# Design review: a nanobody against a bacterial SCP-2 sterol transfer family protein

The target is a bacterial SCP-2 sterol transfer family protein: MGKYITNIDQLYKGISGMFGSADQVPEVKQKILNTGLVLELHYLNPEGKIVIDASSGEQIKVYTGEWPDSVNPKVKMEMDSDIAHLYWLGKVNFMMATLKKDIRTVGNLGEVLKLVPVLGPLFGLYINFLKNNGMGDLVV

The starting nanobody, numbered sequentially rather than by an antibody scheme: QVQLVESGGGLVQPRGSLRLSCAASGFTIDYAMMSWYRQAPGKEREMVSTILVANGETNYSDSVKGRFTISRDNAKNTVYLHMNSLKPEDTAVYYCNARTDKGEPWGQGTQVTVSS

Co-folded model of the target and the binder:
Amino acid sequence: MGKYITNIDQLYKGISGMFGSADQVPEVKQKILNTGLVLELHYLNPEGKIVIDASSGEQIKVYTGEWPDSVNPKVKMEMDSDIAHLYWLGKVNFMMATLKKDIRTVGNLGEVLKLVPVLGPLFGLYINFLKNNGMGDLVV
Amino acid sequence: QVQLVESGGGLVQPRGSLRLSCAASGFTIDYAMMSWYRQAPGKEREMVSTILVANGETNYSDSVKGRFTISRDNAKNTVYLHMNSLKPEDTAVYYCNARTDKGEPWGQGTQVTVSS
Repeated sequence: MGKYITNIDQLYKGISGMFGSADQVPEVKQKILNTGLVLELHYLNPEGKIVIDASSGEQIKVYTGEWPDSVNPKVKMEMDSDIAHLYWLGKVNFMMATLKKDIRTVGNLGEVLKLVPVLGPLFGLYINFLKNNGMGDLVV
Repeated sequence: QVQLVESGGGLVQPRGSLRLSCAASGFTIDYAMMSWYRQAPGKEREMVSTILVANGETNYSDSVKGRFTISRDNAKNTVYLHMNSLKPEDTAVYYCNARTDKGEPWGQGTQVTVSS
């Protein structure tokens, strides 16, 4: 059970809403799609799973909880739900979190490192989604 | 086979300066996270500095902030640690580490000794 995220649906809604708004930052959306990455995120305390699937080249698909057998994540990352939440608020340094094992990668971290530099513009989308959808108390 | 080779260590007087180099082969540093660690006798290895090469973002341990600077030269496939205002407590073996899509190699280490 996290300090901020106490129900995994909070994180599911926030992250899905953020990626659902990616048309507002089309250059960033396109850079994400260009990676073709299919990333599985395993959250703890509370537990949950999200897959970010950029492999279609057209849309960033977000799966929460479960995903079709045809979706094959190539990289898996694990972290507390609060770490993920604080990251999208812009409060977690990815490099330091990785070095401290607050974010743990199964598979080749190098694939994730290609994506991290382009994600900054999404922080505002996450924050705005929370504020606009009755979750503003999570903006800490 | 991915490989890192450190160089530039040596004996230096207090308040002196050194530049360490870490030359990479078998992969390009362009999308790597490159780090310097150090290990003093009888102590655990500790992070000194790291750089995400793609965007140039850097981080430093508190013990070296303001004194050390990490940098990269993508054309030479090399990262550097510029060490200024050296203190006896900086005496250690300095190791380069990479996290890449081809592996996570460590260098052999280079000794830095700051005389008391």

All structures and binding effects here are model predictions, and experiments might show something different.

## 1. Tyr31→His/Asp101→Gly

The binder's Tyr31, in CDR1, rests against target Lys114. Its Asp101, in CDR3, makes a backbone hydrogen bond to target Asn108, touches Gly110 and lies near the like-charged Glu111.

The thing to know about this pair of swaps is that it leaves the predicted interaction about the same, so the starting design remains the running best. His31 keeps the contact with target Lys114, but Gly101 only grazes the target, and binder Leu52 loses touch with target Pro117. Relief of charge repulsion may offset the lost contacts, though neither swap is tested alone.

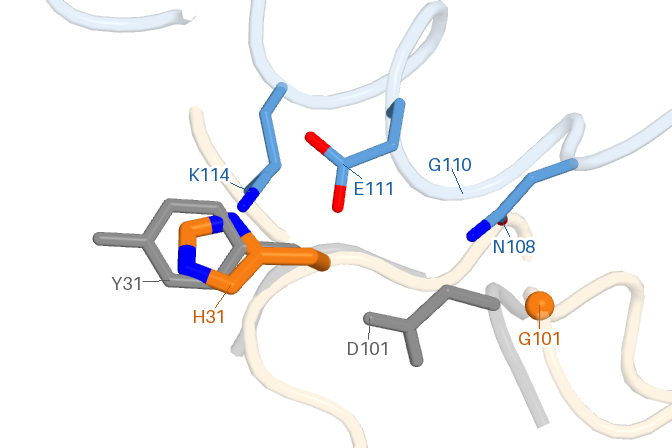
Tyr31→His/Asp101→Gly near target Asn108, Gly110, Glu111 and Lys114, with old side chains in gray, new ones in orange and target residues in blue. Only one of the repeated predictions is pictured each time, with dashes for its possible hydrogen bonds; the description keeps to bonds found in a majority of the models.

## 2. Thr100→Lys

The binder's Thr100, in CDR3, only brushes target Asn108 and Gly110.

Think of Thr100→Lys as a large downgrade to predicted binding. The candidate has no reliable docked position and is set aside. A long side chain may be hard to accommodate in this CDR3 setting, though the threonine's faint contacts do not explain the size of the loss.

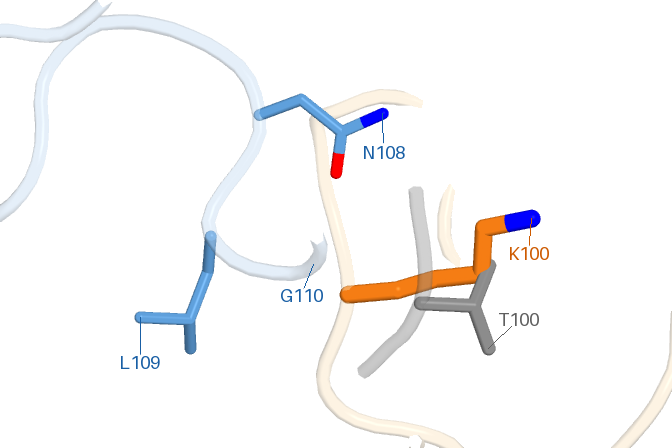
Thr100→Lys overlaid on the earlier design's pose, beside target Asn108, Leu109 and Gly110.

## 3. Thr100→Gln

The same binder threonine, at the fringe of target Asn108 and Gly110, becomes an uncharged glutamine.

If this swap is applied, binding is expected to fall sharply, and the running best stands. The model cannot place this candidate with confidence either. Lysine's charge is therefore unlikely to be the whole problem; in the starting design, the short, branched threonine may help shape the loop.

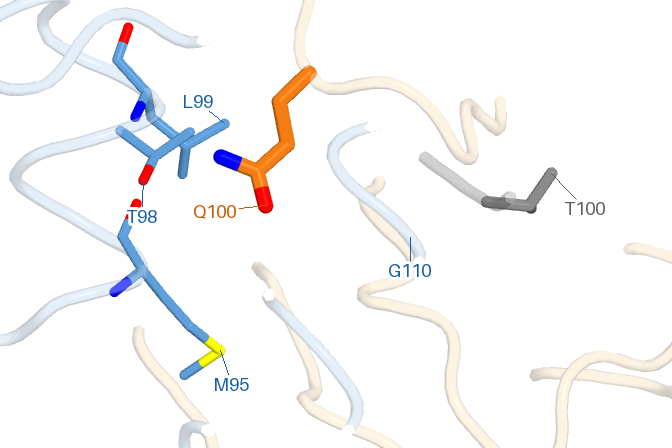
Thr100→Gln overlaid on the earlier design's pose, with target Met95, Thr98, Leu99 and Gly110.

## 4. Glu104→Lys

This swap reverses the charge of binder Glu104, a CDR3 residue in marginal contact with target Leu109.

Versus the running best, the variant is predicted to be the weaker binder, and it is dropped. Its placement on the target is uncertain. So slight an original contact does not account for the result, which may reflect a change in the loop's shape or electrostatics.

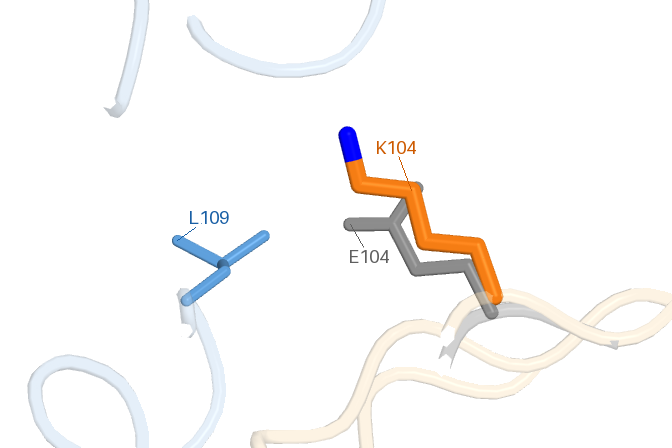
Glu104→Lys superimposed on the earlier design's pose, near target Leu109.

## 5. Glu57→Ser/Asp101→Ser

In CDR2, binder Glu57 hydrogen-bonds to target Asn93 and lies against Met95. Binder Asp101 meets target Asn108 and Gly110, close to Glu111.

The thing to know about these two serines is that they greatly weaken the modelled interaction, so neither is kept. No dependable complex emerges. Serine at binder position 57 is probably too short to reach target Asn93, but the loss cannot be assigned to either swap alone.

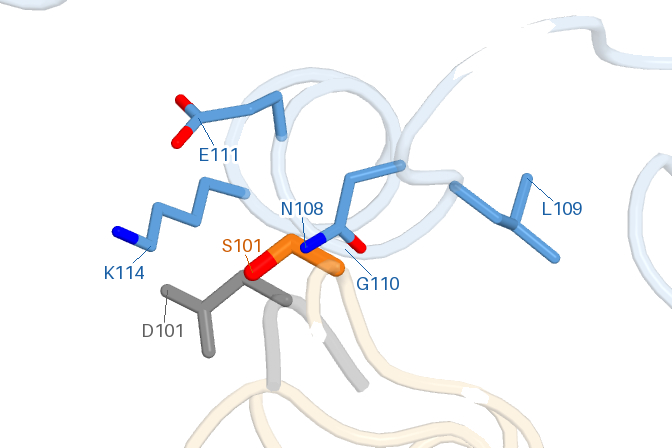
The Asp101→Ser swap overlaid on the earlier design's pose, with target Asn108, Gly110, Glu111 and Lys114.

## 6. Ser35→Gln

The binder's Ser35, a small polar residue in CDR1, just reaches target Leu99.

Think of Ser35→Gln as a downgrade to computed binding. The model settles on no clear binding mode, and the serine stays. A plausible reason is that glutamine brings a longer, polar side chain up to a leucine side chain that offers it no hydrogen-bond partner.

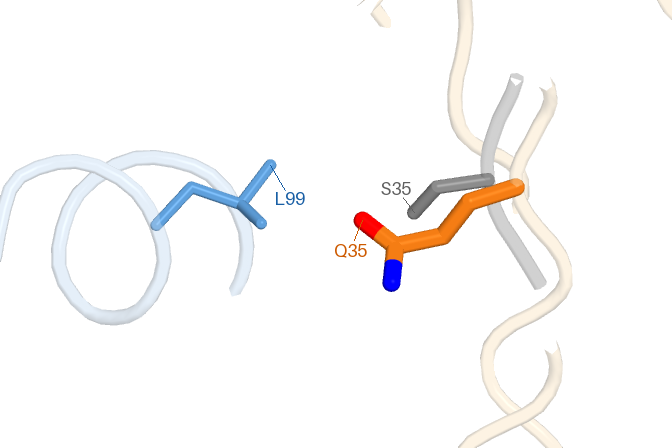
Ser35→Gln beside target Leu99.

## 7. Ile51→Leu

Binder Ile51, in CDR2, has only a glancing contact with target Met95. Leucine is the same size but branches farther from the backbone.

With this swap applied, predicted binding goes down, and the running best is unchanged. The bound arrangement is uncertain, and the contacts give no explanation. Isoleucine's shape may help support the neighbouring CDR2 residues that face the target.

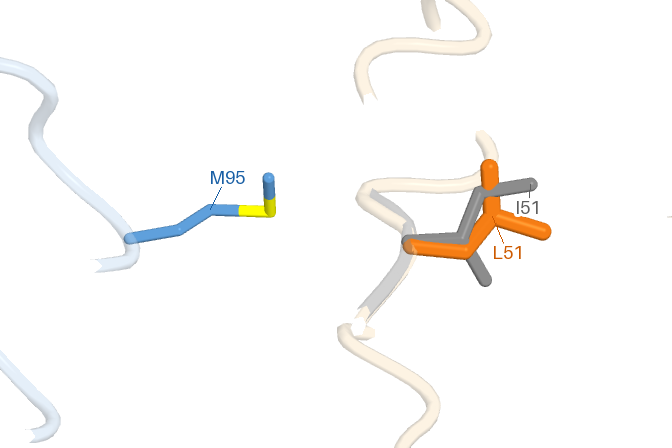
Ile51→Leu near target Met95.

## 8. Glu57→Arg

Binder Glu57, which bonds to target Asn93 and leans on Met95, becomes a longer, positively charged arginine.

Versus the running best, this variant is expected to bind far more weakly, and it is not carried forward. It finds no convincing position on the target. Arginine's side chain donates hydrogen bonds where glutamate's accepts them, so it probably cannot preserve the link to target Asn93.

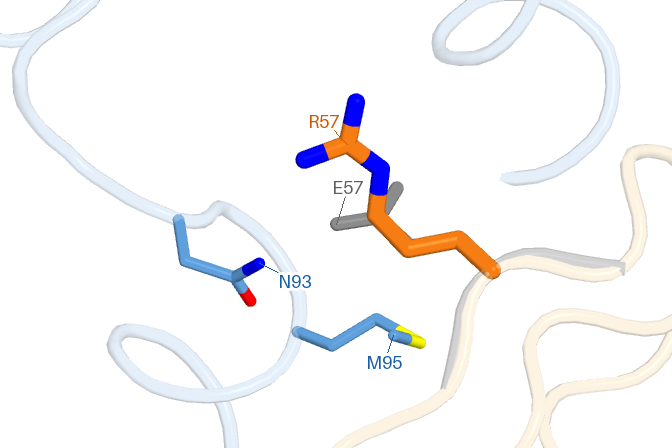
Glu57→Arg superimposed on the earlier design's pose, with target Asn93 and Met95.

## 9. Thr50→Val

The binder's Thr50, in CDR2, sits against Met95 and Leu99 on a target helix. Valine has nearly the same shape, with a methyl group in place of the hydroxyl.

The thing to know about Thr50→Val is that it greatly strengthens the predicted interaction, making this candidate the running best. Val50 touches the same two target residues, so the gain probably comes from better-matched chemistry. Burying a hydroxyl against methionine and leucine costs it hydrogen bonds to water, a penalty that a methyl group avoids.

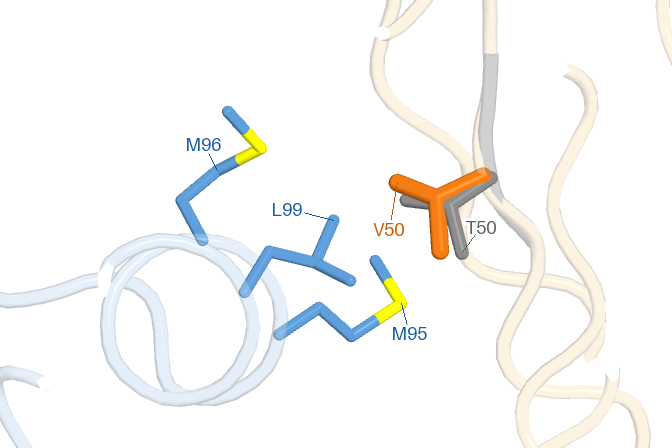
Thr50→Val with target Met95, Met96 and Leu99.

## 10. Leu52→Val/Asn59→Val

Both swaps fall in CDR2 of the Val50 design. Binder Leu52 contacts target Met95, Leu113 and Pro117, while binder Asn59 rests on target Met96.

Think of this pair as a major downgrade to modelled binding; neither swap is retained. The candidate lacks a trustworthy pose. Valine may be too short to cover the leucine's contacts, or position 59 may need a polar group, and this candidate cannot separate those possibilities.

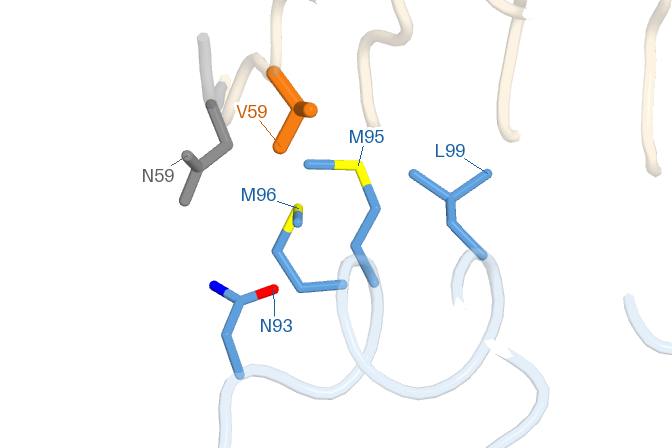
The Asn59→Val swap with target Asn93, Met95, Met96 and Leu99.

## 11. Met33→Ile/Thr100→Lys

Binder Met33, in CDR1, nestles among target Met95, Thr98, Leu99 and Leu113. In the running best, binder Thr100 skims target Leu109 and Gly110.

If both swaps are applied, binding is predicted to go up, and they join Val50 in the running best. Ile33 keeps the methionine's partners, and the backbone of Lys100 hydrogen-bonds to the target backbone at Leu109 and Gly110. Binder Lys102 gains a contact with target Gly107, while binder Met47, Leu52 and Arg99 lose theirs with target Met96, Met95 and Leu109, respectively.

Thr100→Lys alone is strongly unfavorable in the starting design, so its effect appears to depend on context. Ile33, Val50 or both may seat the binder so that CDR3 can pair with the target backbone. Neither new swap can take the credit alone.

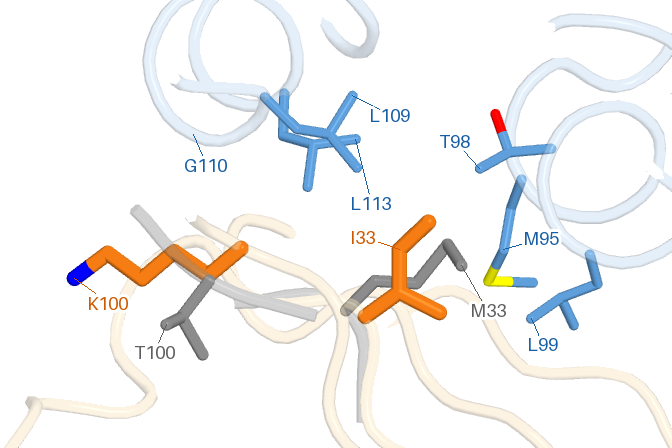
Met33→Ile/Thr100→Lys with target Met95, Thr98, Leu99, Leu109, Gly110 and Leu113.

## 12. Glu57→Ile

Binder Glu57 still bonds to target Asn93 and touches Met95. This swap puts a branched hydrocarbon in its place.

Versus the running best, the variant is computed to be a much weaker binder and is discarded. No well-defined complex results. Isoleucine could in principle suit target Met95, but its side chain cannot hydrogen-bond to Asn93, which probably matters more here.

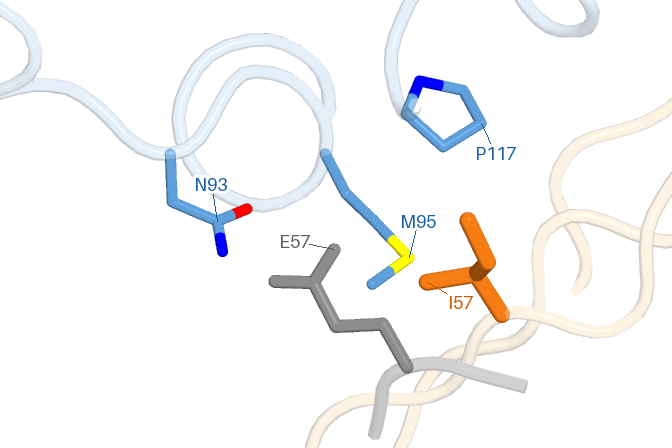
Glu57→Ile with target Asn93, Met95 and Pro117.

## 13. Ser35→Val

Binder Ser35, still only lightly touching target Leu99, becomes a valine.

Think of Ser35→Val as an upgrade to predicted binding, and it enters the running best. Val35 now packs against target Leu99, although binder Lys102 loses its contact with target Gly107. Taken with the earlier glutamine result, this suggests that the position favors a compact, nonpolar group that fills the space beside the leucine.

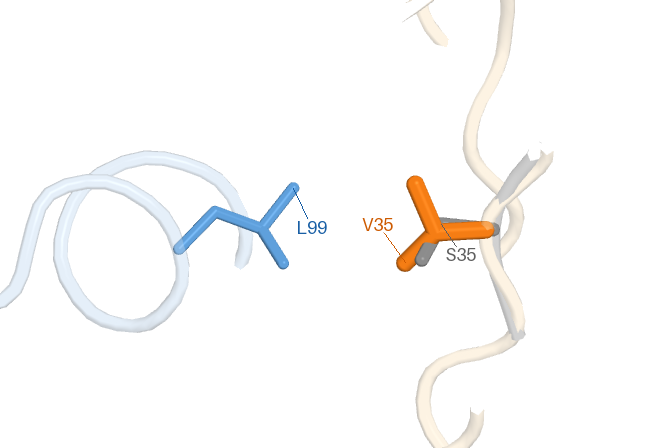
Ser35→Val beside target Leu99.

## 14. Glu57→Tyr

An aromatic ring bearing a hydroxyl replaces binder Glu57, the partner of target Asn93 and Met95.

If this swap is made, expected binding drops steeply, so the glutamate stays. The model gives no firm placement. Tyrosine can form hydrogen bonds, but its bulky, rigid ring probably cannot put the hydroxyl where the carboxylate sits.

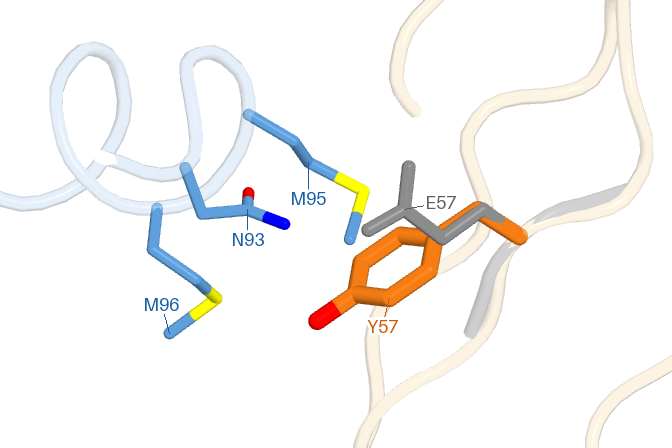
Glu57→Tyr overlaid on the earlier design's pose, with target Asn93, Met95 and Met96.

## 15. Leu52→Phe

In the running best, binder Leu52 lies against target Leu113. Phenylalanine keeps the position hydrophobic and enlarges it.

Versus the running best, this variant is predicted to bind much less well, and the leucine is kept. Its docking is unresolved. The ring may crowd the target helix around Leu113. The earlier valine candidate also fits a preference for leucine's shape, though it carries a second swap.

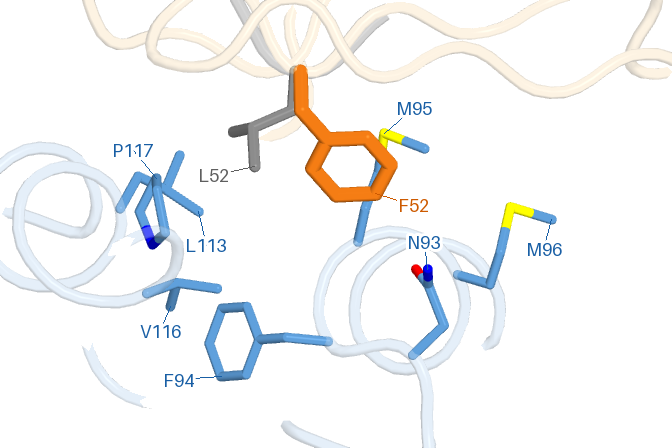
Leu52→Phe superimposed on the earlier design's pose, among target residues including Met95, Leu113, Val116 and Pro117.

## 16. Glu104→Leu

Binder Glu104, in CDR3, has no persistent contact with the target in the running best. Leucine removes its charge.

The thing to know about Glu104→Leu is that it severely weakens the computed interaction, so it is not adopted. Leu104 makes no lasting contact either, leaving the result unexplained by contacts. Since lysine is also unfavorable here, the glutamate may act indirectly, through loop conformation or overall charge.

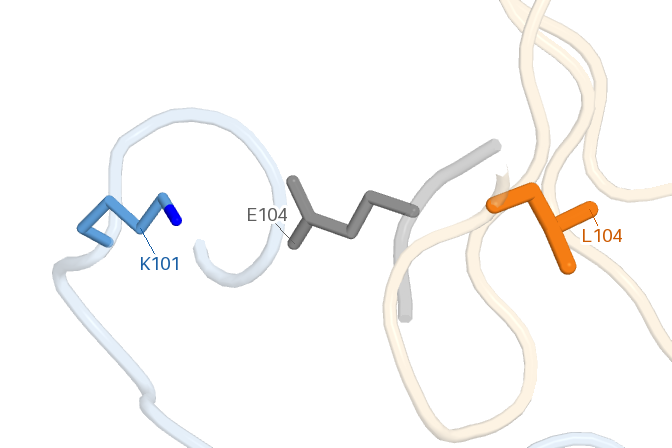
Glu104→Leu with target Lys101.

## 17. Glu57→Met

Methionine, flexible and similar in length, replaces binder Glu57 at its contacts with target Asn93 and Met95.

Think of Glu57→Met as a large downgrade to predicted binding, which leaves the running best in place. The candidate cannot be positioned reliably. Similar reach appears insufficient without the carboxylate, in line with every other replacement at this position.

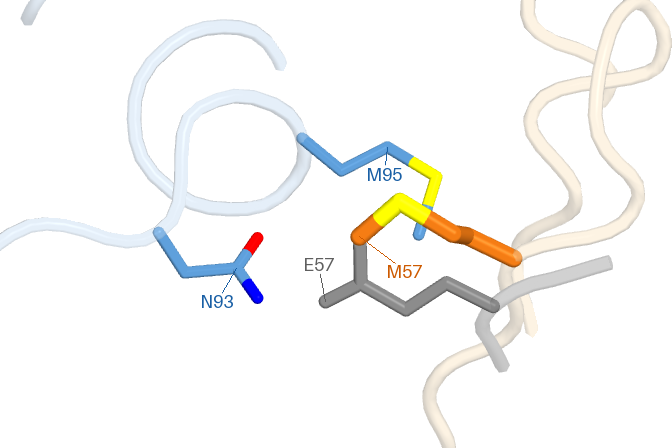
Glu57→Met with target Asn93 and Met95.

## What this target wants from a binder

The best design overall is candidate 13, carrying Met33→Ile/Ser35→Val/Thr50→Val/Thr100→Lys. It is predicted to bind far better than the start, with a confidently modelled interface.

Its sequence is: QVQLVESGGGLVQPRGSLRLSCAASGFTIDYAIMVWYRQAPGKEREMVSVILVANGETNYSDSVKGRFTISRDNAKNTVYLHMNSLKPEDTAVYYCNARKDKGEPWGQGTQVTVSS

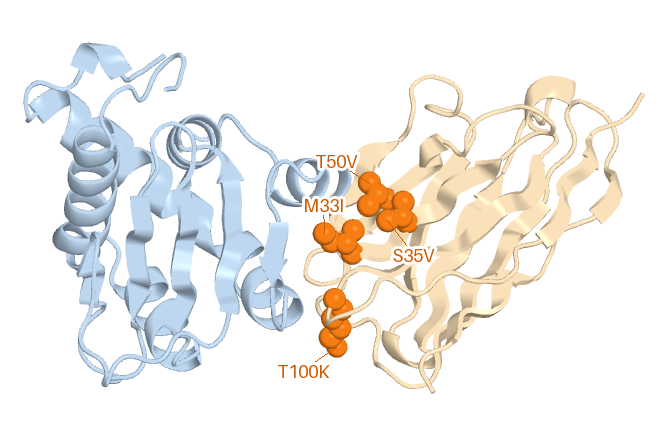
The final complex, with the target in pale blue, the binder in pale orange and the side chains that differ from the start as orange spheres.

The predictions favor compact, nonpolar side chains against the target's helical patch of Met95, Thr98, Leu99 and Leu113. Binder Ile33, Val35, Val50 and Leu52 cover it, with binder Arg99 also touching target Leu99. The two valines have the clearest support, since each helps as a single swap. Around this core, binder Tyr31, Asn55 and Asn59 meet target Lys114, Pro117 and Met96, respectively.

The favored polar anchors are binder Glu57, hydrogen-bonded to target Asn93, and CDR3, where Lys100 pairs backbone to backbone with target Leu109 and Gly110 and binder Asp101 bonds to target Asn108. Lys100 is supported only in the company of Ile33 and Val50, so the three are best kept together.

On the binder, the predictions argue against replacing Glu57, putting a long polar residue at position 35 or placing an aromatic ring at position 52. They also favor keeping Ile51 and Glu104, where swaps weaken modelled binding even though these residues hardly meet the target.